# A nanobody against a Bacteroidota DUF4286 protein

The starting design was a 118-residue nanobody, modelled against two helices and a short loop of a DUF4286 domain-containing protein from Bacteroidota. All structures and binding outcomes described here were computed, not measured.

Target sequence: MLILNVTSKVAHRIEQEWKAWTKDVWIPRMLATGFFGEFRFCKLRENDDEEGRMYVVQMYCDSEENYQTFLNEYDELIRQEAYARFGDAFIAFRTVMETLH

Starting nanobody: QVQLQESGGGLVQPGGSLRLSCIASGRISSIGTIGWFRQVPGKERTFVSGIHLSNDRAYYVNSVKGRFTISRDRAKNTVYLQMNSLKPEDTAVYYCAALDRRTFELYWGQGTQVTVSS

A model of the two together, with the target as the first chain:
Amino acid sequence: MLILNVTSKVAHRIEQEWKAWTKDVWIPRMLATGFFGEFRFCKLRENDDEEGRMYVVQMYCDSEENYQTFLNEYDELIRQEAYARFGDAFIAFRTVMETLH
Amino acid sequence: QVQLQESGGGLVQPGGSLRLSCIASGRISSIGTIGWFRQVPGKERTFVSGIHLSNDRAYYVNSVKGRFTISRDRAKNTVYLQMNSLKPEDTAVYYCAALDRRTFELYWGQGTQVTVSS
């Protein structure tokens, strides 16, 4: 099982808009690709500061082939979309994880 | 730009079947996936099933696997959702959705009501 883990630090001033967009637009688009079967959308506890709040979206993919196809077909477009919409009000970074058990 | 029109909703008894249709029109050349979401009043829209238009590969959420089948008629630009063994928890408004591969935009239909009740 592969997990695309996207951690975002989101400025407080855009937090509600970013949360709504992520839940109502971004996650449905990711699911609609057919490459991810599950997701989790989480707030990091005890990790807030004056600059923003930390959120995590995890998208679950059960196939290395599907994940590579996602990278080839969608990845660049998806990364650019969030920055185009929210600019410098958030920072996102990605970790690809593999389940061990 | 992309128009989606659903049909086939209605009232059905538990254990019954319905077939939903979604006709796609407009600028559909870059649409890569068509699928279905559903929404219960007061709840968020949730993913149900989708089909890749390039190879007809279908995918489903676990709660509908084995009961729902997505398919399409390429000549009619129509996607079908065959819903069998319907349960009261399948009651929702069902929305057709189309994903543009170039822009990553998701287009929505107007919705069709499915009610599973005795």
């Amino acid at each position: 099982m592969l997990i695309l883990n996207v951690t975002s630090k989101v400025a407080h001033r855009i937090e509600q808009e970013w949360k709504a967009w992520t839940k109502d637009v971004w996650i449905p688009r990711m699911l609609a690709t057919g490459f991810f079967g599950e997701f989790r959308f989480c707030k990091l506890r005890e990790n807030d500061d004056e600059e923003g709040r930390m959120y995590v979206v995890q998208m679950y993919c059960d196939s290395e082939e599907n994940y590579q196809t996602f990278l080839n077909e969608y990845d660049e477009l998806i990364r650019q979309e969030a920055y185009a919409r929210f600019g410098d009000a958030f920072i996102a970074f990605r970790t690809v994880m593999e389940t061990l058990h | 730009q992309v128009q989606l029109q659903e049909s086939g909703g209605g009232l059905v008894q538990p254990g019954g079947s319905l077939r939903l249709s979604c006709i796609a029109s407009g600028r559909i050349s870059s649409i890569g996936t068509i699928g279905w979401f559903r929404q219960v009043p007061g709840k968020e829209r949730t993913f149900v099933s989708g089909i890749h238009l390039s190879n007809d590969r279908a995918y489903y959420v676990n709660s509908v696997k084995g009961r729902f089948t997505i398919s399409r008629d390429r000549a009619k630009n129509t996607v079908y959702l065959q819903m069998n063994s319907l349960k009261p928890e399948d009651t929702a408004v069902y929305y057709c959705a189309a994903l543009d591969r170039r822009t990553f935009e998701l287009y929505w239909g107007q919705g069709t009501q499915v009610t599973v009740s005795s």

Residues are numbered sequentially along each chain, not by an antibody scheme. The nanobody's framework residues E44, F37 and F47 lay against target K23, P28 and L31, along one helix. Where that helix ran into the loop, CDR2 gripped the target backbone: H52 hydrogen-bonded to T33, and Y59 to A32 and G34.

In CDR3, L99 and F104 bridged the first helix and target Y74 on the second, while L106 rested on target P28 and R29. Binder R101 formed a salt bridge with target E73. Each mutant was built from, and compared with, the best design so far, called the working design.

## The edge of CDR1

According to the prediction, G32A in CDR1 made the binder better at holding the target. The glycine had no steady contact, and the alanine only grazed target Y74. Elsewhere, binder T33 and R57 gained hydrogen bonds to the backbone of target A32 and G34, respectively, while R101 lost its salt bridge. Alanine restricts a backbone more than glycine, so it may have helped by steadying the loop. This mutant became the working design.

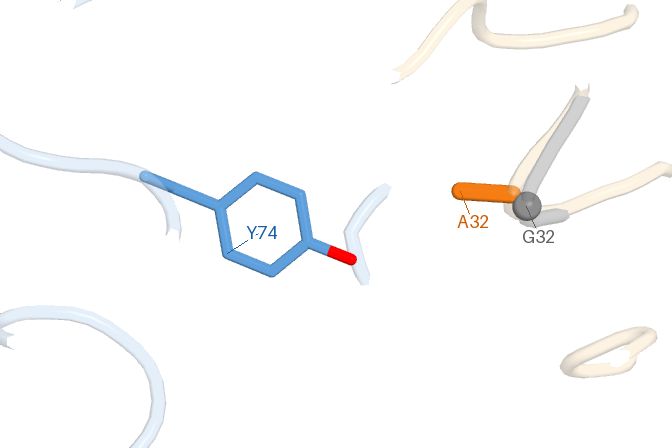
G32A near target Y74, with the old side chain in gray, the new one in orange and target residues in blue. The close-ups each come from a single predicted structure, whose polar contacts are dashed; the description keeps to bonds found in a majority of the models.

## CDR2 and the target's loop

Predicted binding dropped sharply with Y59T in CDR2. The tyrosine had hydrogen-bonded to the backbone of target A32 and lain against target T33 and G34. Threonine bonded to and touched only G34. Keeping a hydroxyl was apparently not enough on so short a side chain, even with new contacts from binder T33 and R57. Y59 stayed.

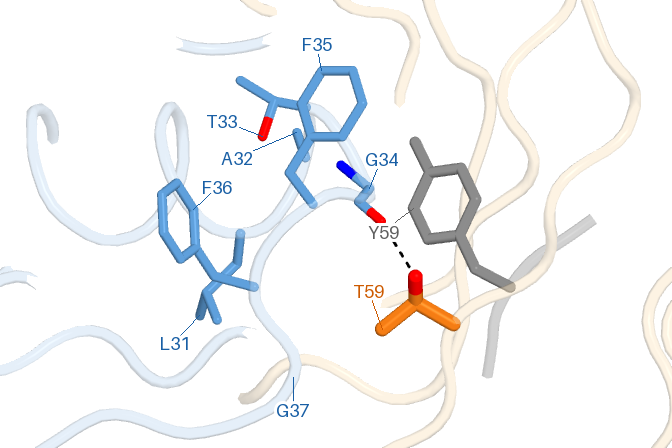
Y59T beside target residues L31 to G37.

The Y59W mutant was predicted to keep about the affinity of the working design. Tryptophan covered target A32, T33 and G34, and its hydrogen bond went to the backbone of L31 instead of A32. Like tyrosine, it offers a broad ring and a hydrogen-bond donor, which plausibly suit this exposed backbone. With no clear gain, the change was not adopted.

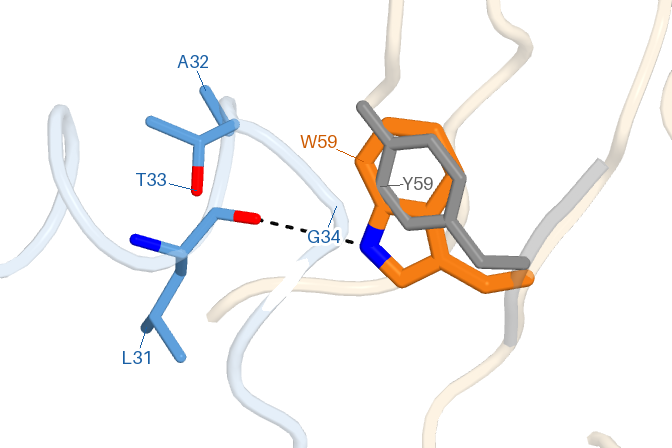
Y59W with target L31, A32, T33 and G34.

In the model, H52K left the binder worse at holding the target. This CDR2 histidine had hydrogen-bonded to the backbone of target T33 and leaned on F35. Lysine touched G34 and F35 but lacked that bond, suggesting that the compact ring placed its donor better than a flexible chain could. New hydrogen bonds from binder Y59 and N62 did not compensate, and H52 was kept.

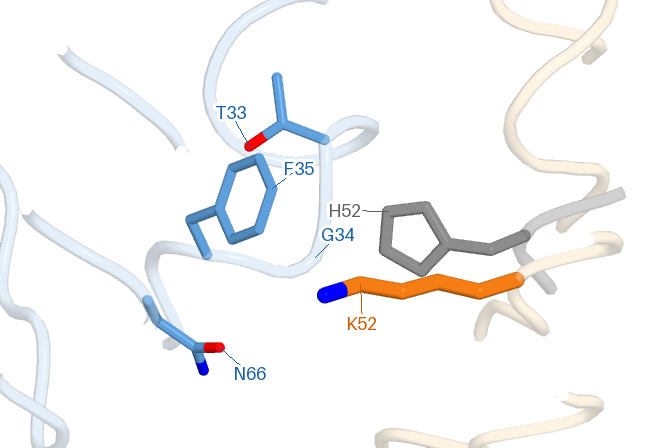
H52K among target T33, G34, F35 and N66.

Computed binding fell steeply with Y59D. The mutant could not be placed reliably on the target, leaving no contacts to compare. Aspartate is short, negative and normally unable to donate a hydrogen bond, so it was probably a poor partner for the backbone carbonyls near target A32. It was discarded.

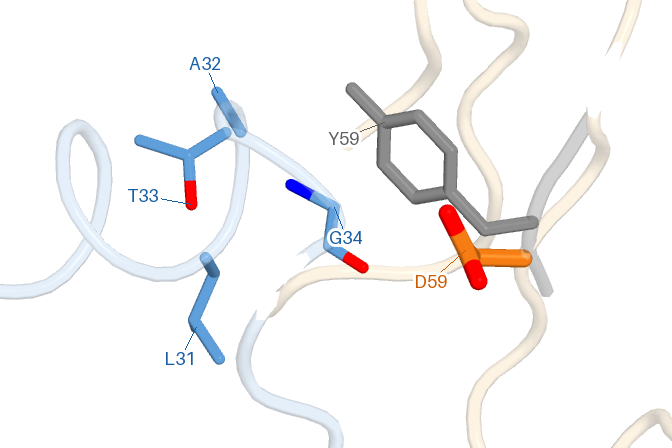
Y59D near target L31 to G34.

The Y59L mutant was predicted to lose much of its affinity and was also set aside. Its position on the target was uncertain. Leucine retains some of tyrosine's greasy bulk, but has neither a flat face nor a donor for the backbone of target A32, so hydrophobicity alone seemed insufficient.

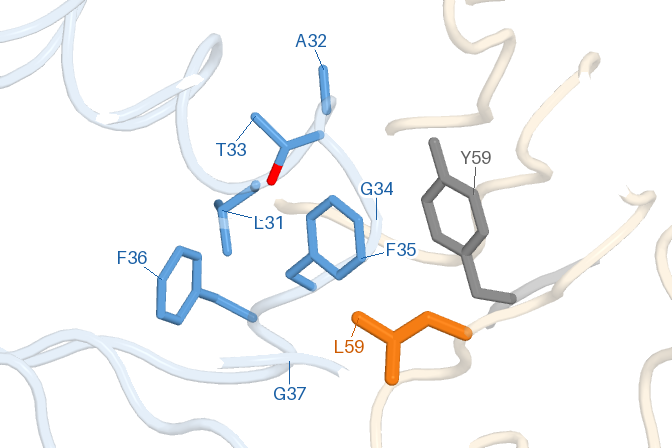
Y59L alongside target residues L31 to G37.

## CDR3 beside target Y74

According to the prediction, R101L in CDR3 weakened the binder's hold. In the working design, the arginine only brushed target L77, whereas leucine settled against Y74, and binder R57 lost its bond to target G34. The local contacts did not explain the outcome, but an added hydrophobic contact was evidently no guarantee of improvement. R101 remained.

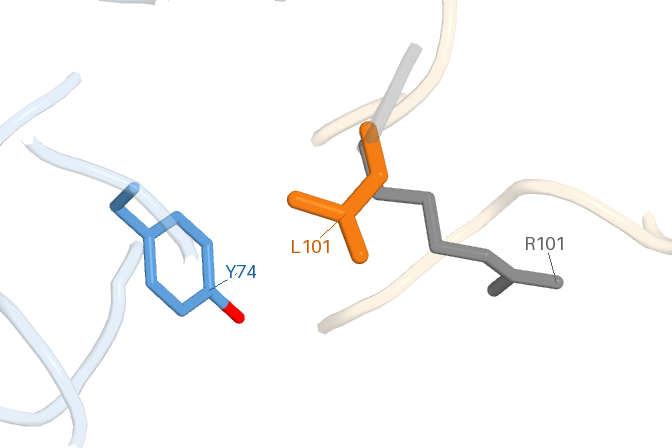
R101L next to target Y74.

## CDR2 and CDR1 around target A32

With Y59K, predicted binding dropped a long way, and no dependable binding arrangement emerged. Lysine has length and a hydrogen-bond donor, but its flexible, charged chain probably could not cover target T33 and G34 as the ring had. The change was not kept.

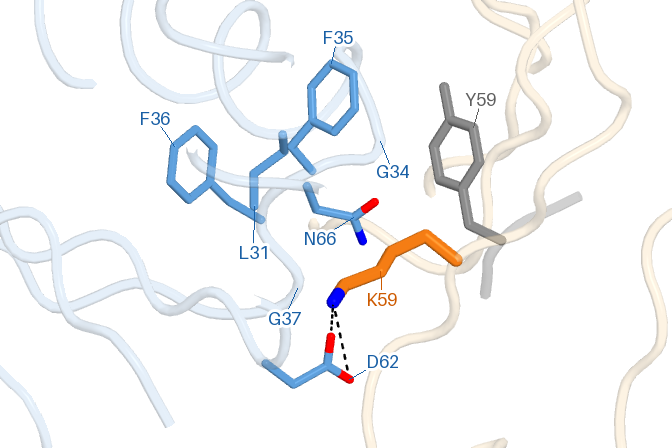
Y59K with target L31, G34 to G37, D62 and N66.

The T33W mutant, altered in CDR1, was expected to lose a great deal of affinity. The binder's threonine had hydrogen-bonded to the backbone of target A32, while the tryptophan version had no trustworthy placement. A large ring may simply not have fitted where a small hydroxyl-bearing residue approached so closely. Threonine stayed.

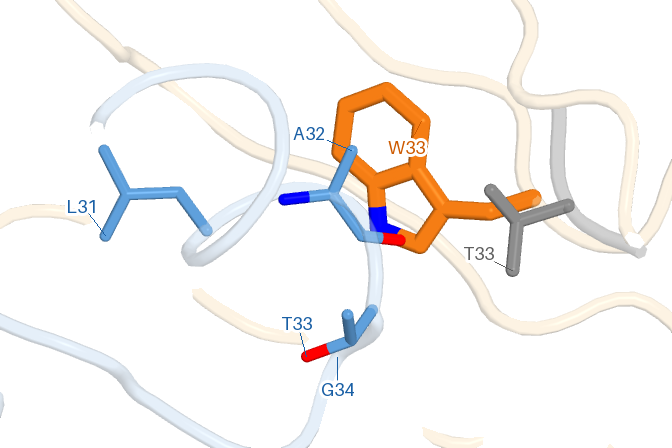
Binder T33W facing target L31 to G34.

## CDR3 between the two helices

F104I in CDR3 was predicted to make the binder better at holding the target. Phenylalanine had rested on target Y74, L77 and I78. Isoleucine gave up Y74, kept L77 and I78, and added close contact with R29 and E81, while the backbone hydrogen bond from this position to R29 persisted. The smaller, branched hydrophobe may have fitted more snugly between the helices, although binder L106 lost touch with target R29. F104I joined G32A in the working design.

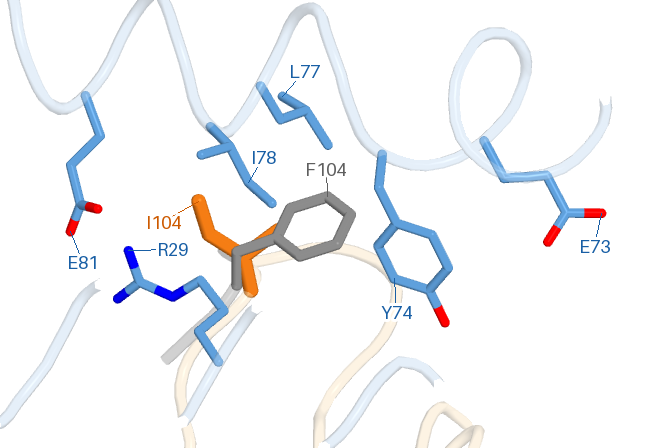
F104I among target R29, Y74, L77, I78 and E81.

Modelled binding fell heavily with L99P. This CDR3 leucine had spanned target A32, T33 and Y74, and the proline mutant could not be positioned with confidence. Proline shortens the side chain's reach and constrains the backbone, either of which could have disrupted that bridge. L99 was retained.

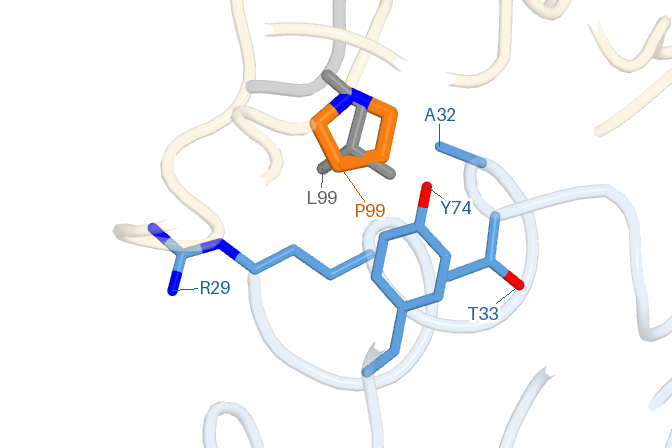
L99P near target R29, A32, T33 and Y74.

The I104Q mutant was predicted to lose affinity by a wide margin. Glutamine preserved the backbone bond to target R29 and the contacts with R29, L77 and I78, losing only E81. With such similar neighbours, the likely cost was chemical: a polar amide now lay against hydrophobic side chains. Isoleucine stayed.

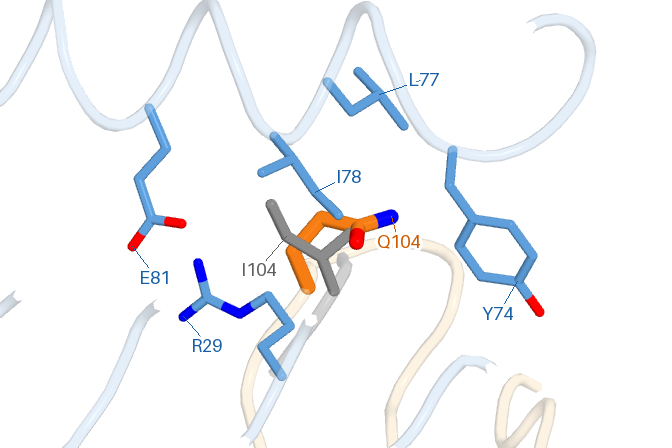
I104Q with target R29, Y74, L77, I78 and E81.

## Binder position 59 over target G34

In the prediction, Y59Q made the binder far worse at holding the target. Tyrosine in the current working design bonded to the backbone of target A32 and lay over G34. Glutamine kept only the G34 contact, so its amide apparently could not stand in for a donor held on a ring. Binder F37 gained contact with target L31, but the mutant was dropped.

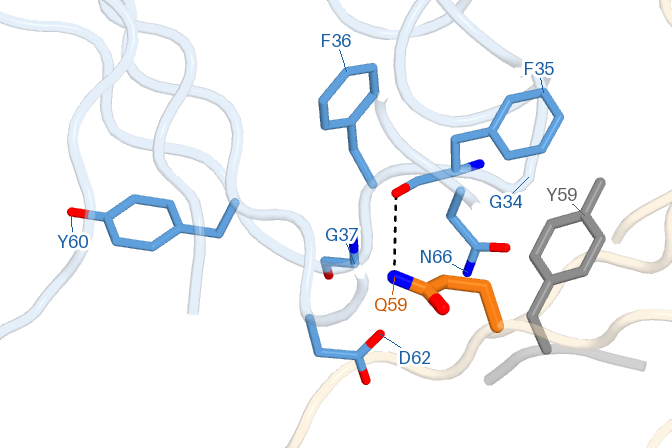
Y59Q near target G34 to G37, Y60, D62 and N66.

Predicted binding also declined greatly with Y59I. Isoleucine touched target G34 and F36 but could not replace the hydrogen bond to A32. Binder T33 and F37 picked up contacts, and binder E44 no longer sat close to the like-charged target D24. These apparent benefits seemed to matter less than the tyrosine, which was kept.

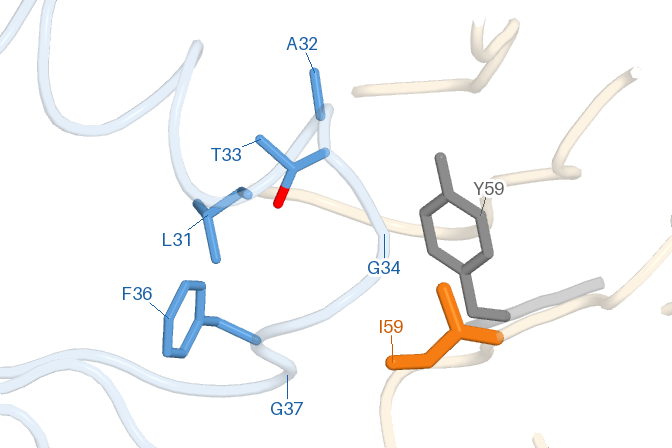
Y59I beside target L31 to G34, F36 and G37.

## Binder position 104 and target L77

The I104R mutant was computed to lose much of its affinity. Arginine kept the backbone bond to target R29 and added a hydrogen bond to the backbone of L77. However, of isoleucine's close contacts with R29, L77, I78 and E81, only L77 survived. The new bond probably could not repay the lost hydrophobic fit, and I104 remained.

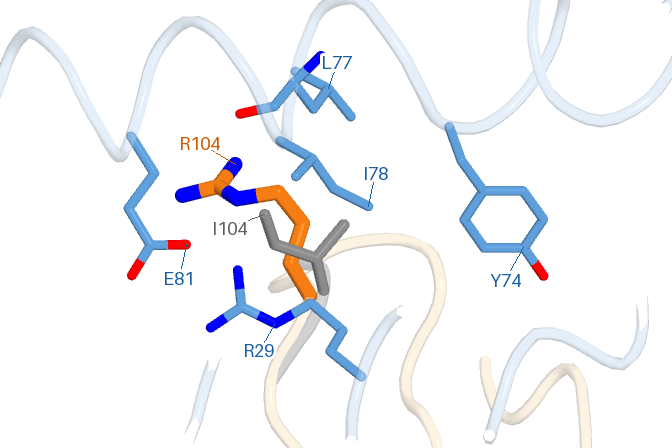
I104R among target R29, Y74, L77, I78 and E81.

## The rim of CDR2

According to the prediction, R57T left the binder about as good at holding the target as before. Arginine had hydrogen-bonded to the backbone of target G34, while threonine made no lasting contact. Either that bond was worth little, or its loss was offset as binder E44 left the vicinity of target D24. Its disappearance alone was therefore a doubtful explanation for the H52K and R101L results. R57 was kept.

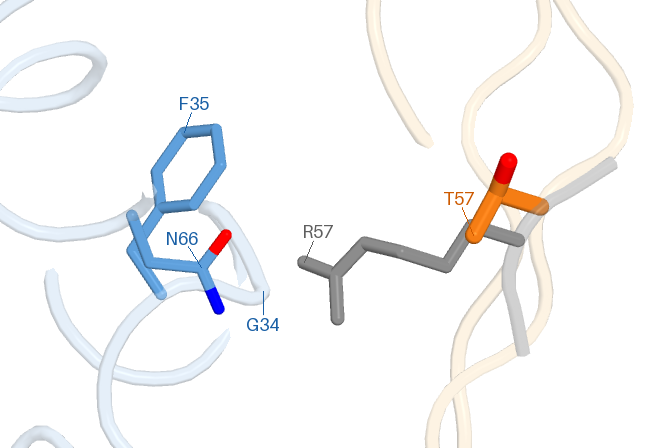
R57T near target G34, F35 and N66.

## CDR3 and CDR2 across target A32

Given L99I, computed binding dropped sharply. Isoleucine still touched target T33 and Y74 but exchanged A32 for R29. Binder T33 also lost its bond to target A32, while binder F37 gained contact with target L31. The two side chains are isomers, so shape was the likely issue, with branching next to the backbone perhaps disturbing the fit around A32. Leucine stayed.

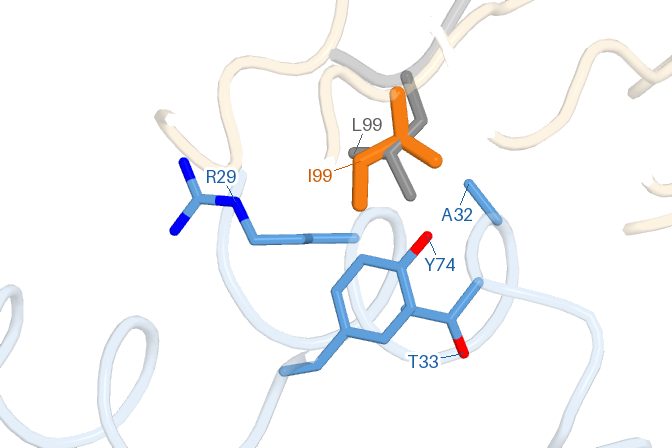
L99I with target R29, A32, T33 and Y74.

The Y59R mutant was predicted to lose affinity, though less severely than the other non-aromatic replacements. Arginine lay against target G34 and F36 without tyrosine's bond to A32, and binder F37 again reached target L31. Its long chain and flat guanidinium group may have partly imitated a ring. The change was not carried forward.

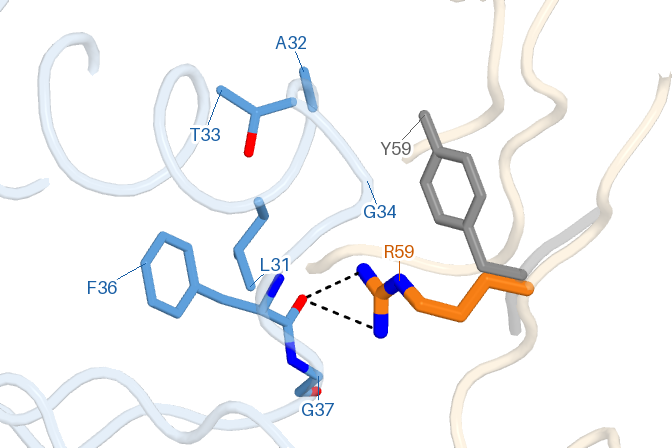
Y59R beside target L31 to G34, F36 and G37.

## What this target wants from a binder

The best design overall carried G32A and F104I. It was predicted to bind far better than the starting nanobody, with a confidently modelled interface.

Final nanobody: QVQLQESGGGLVQPGGSLRLSCIASGRISSIATIGWFRQVPGKERTFVSGIHLSNDRAYYVNSVKGRFTISRDRAKNTVYLQMNSLKPEDTAVYYCAALDRRTIELYWGQGTQVTVSS

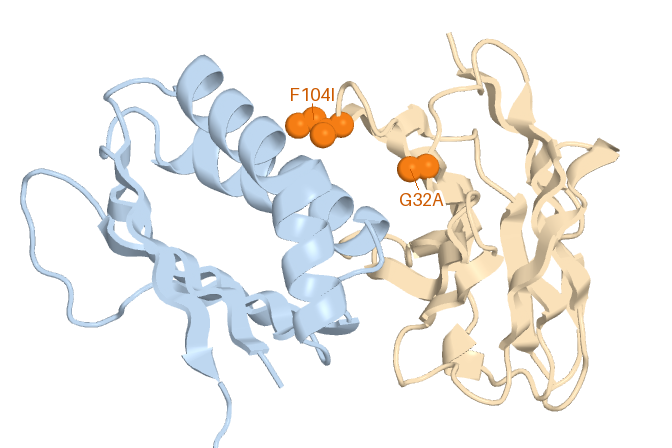
The whole final complex, with the target in pale blue, the binder in pale orange and the side chains that differ from the start as orange spheres.

Along the exposed backbone of target L31 to G34, the predictions favor precisely placed hydrogen-bond donors. Binder position 59 needed an aromatic ring bearing a donor, either tyrosine or tryptophan. Histidine was preferred to lysine at 52, and threonine to tryptophan at 33. Next door, alanine outdid glycine at binder position 32, possibly by steadying CDR1.

Between the target's helices, the predictions favor hydrophobic side chains of the right shape: leucine at binder position 99, spanning target A32, T33 and Y74, and isoleucine at 104, against target R29, L77, I78 and E81. Arginine was preferred to leucine at 101 for unclear reasons, while 57 tolerated threonine. Binder F37, E44, F47 and L106 also lined the interface but were not varied.

The changes to avoid, according to these predictions, are non-aromatic residues at binder position 59, bulk at 33, proline or isoleucine at 99, and polar or charged side chains at 104, even when they bring a new hydrogen bond.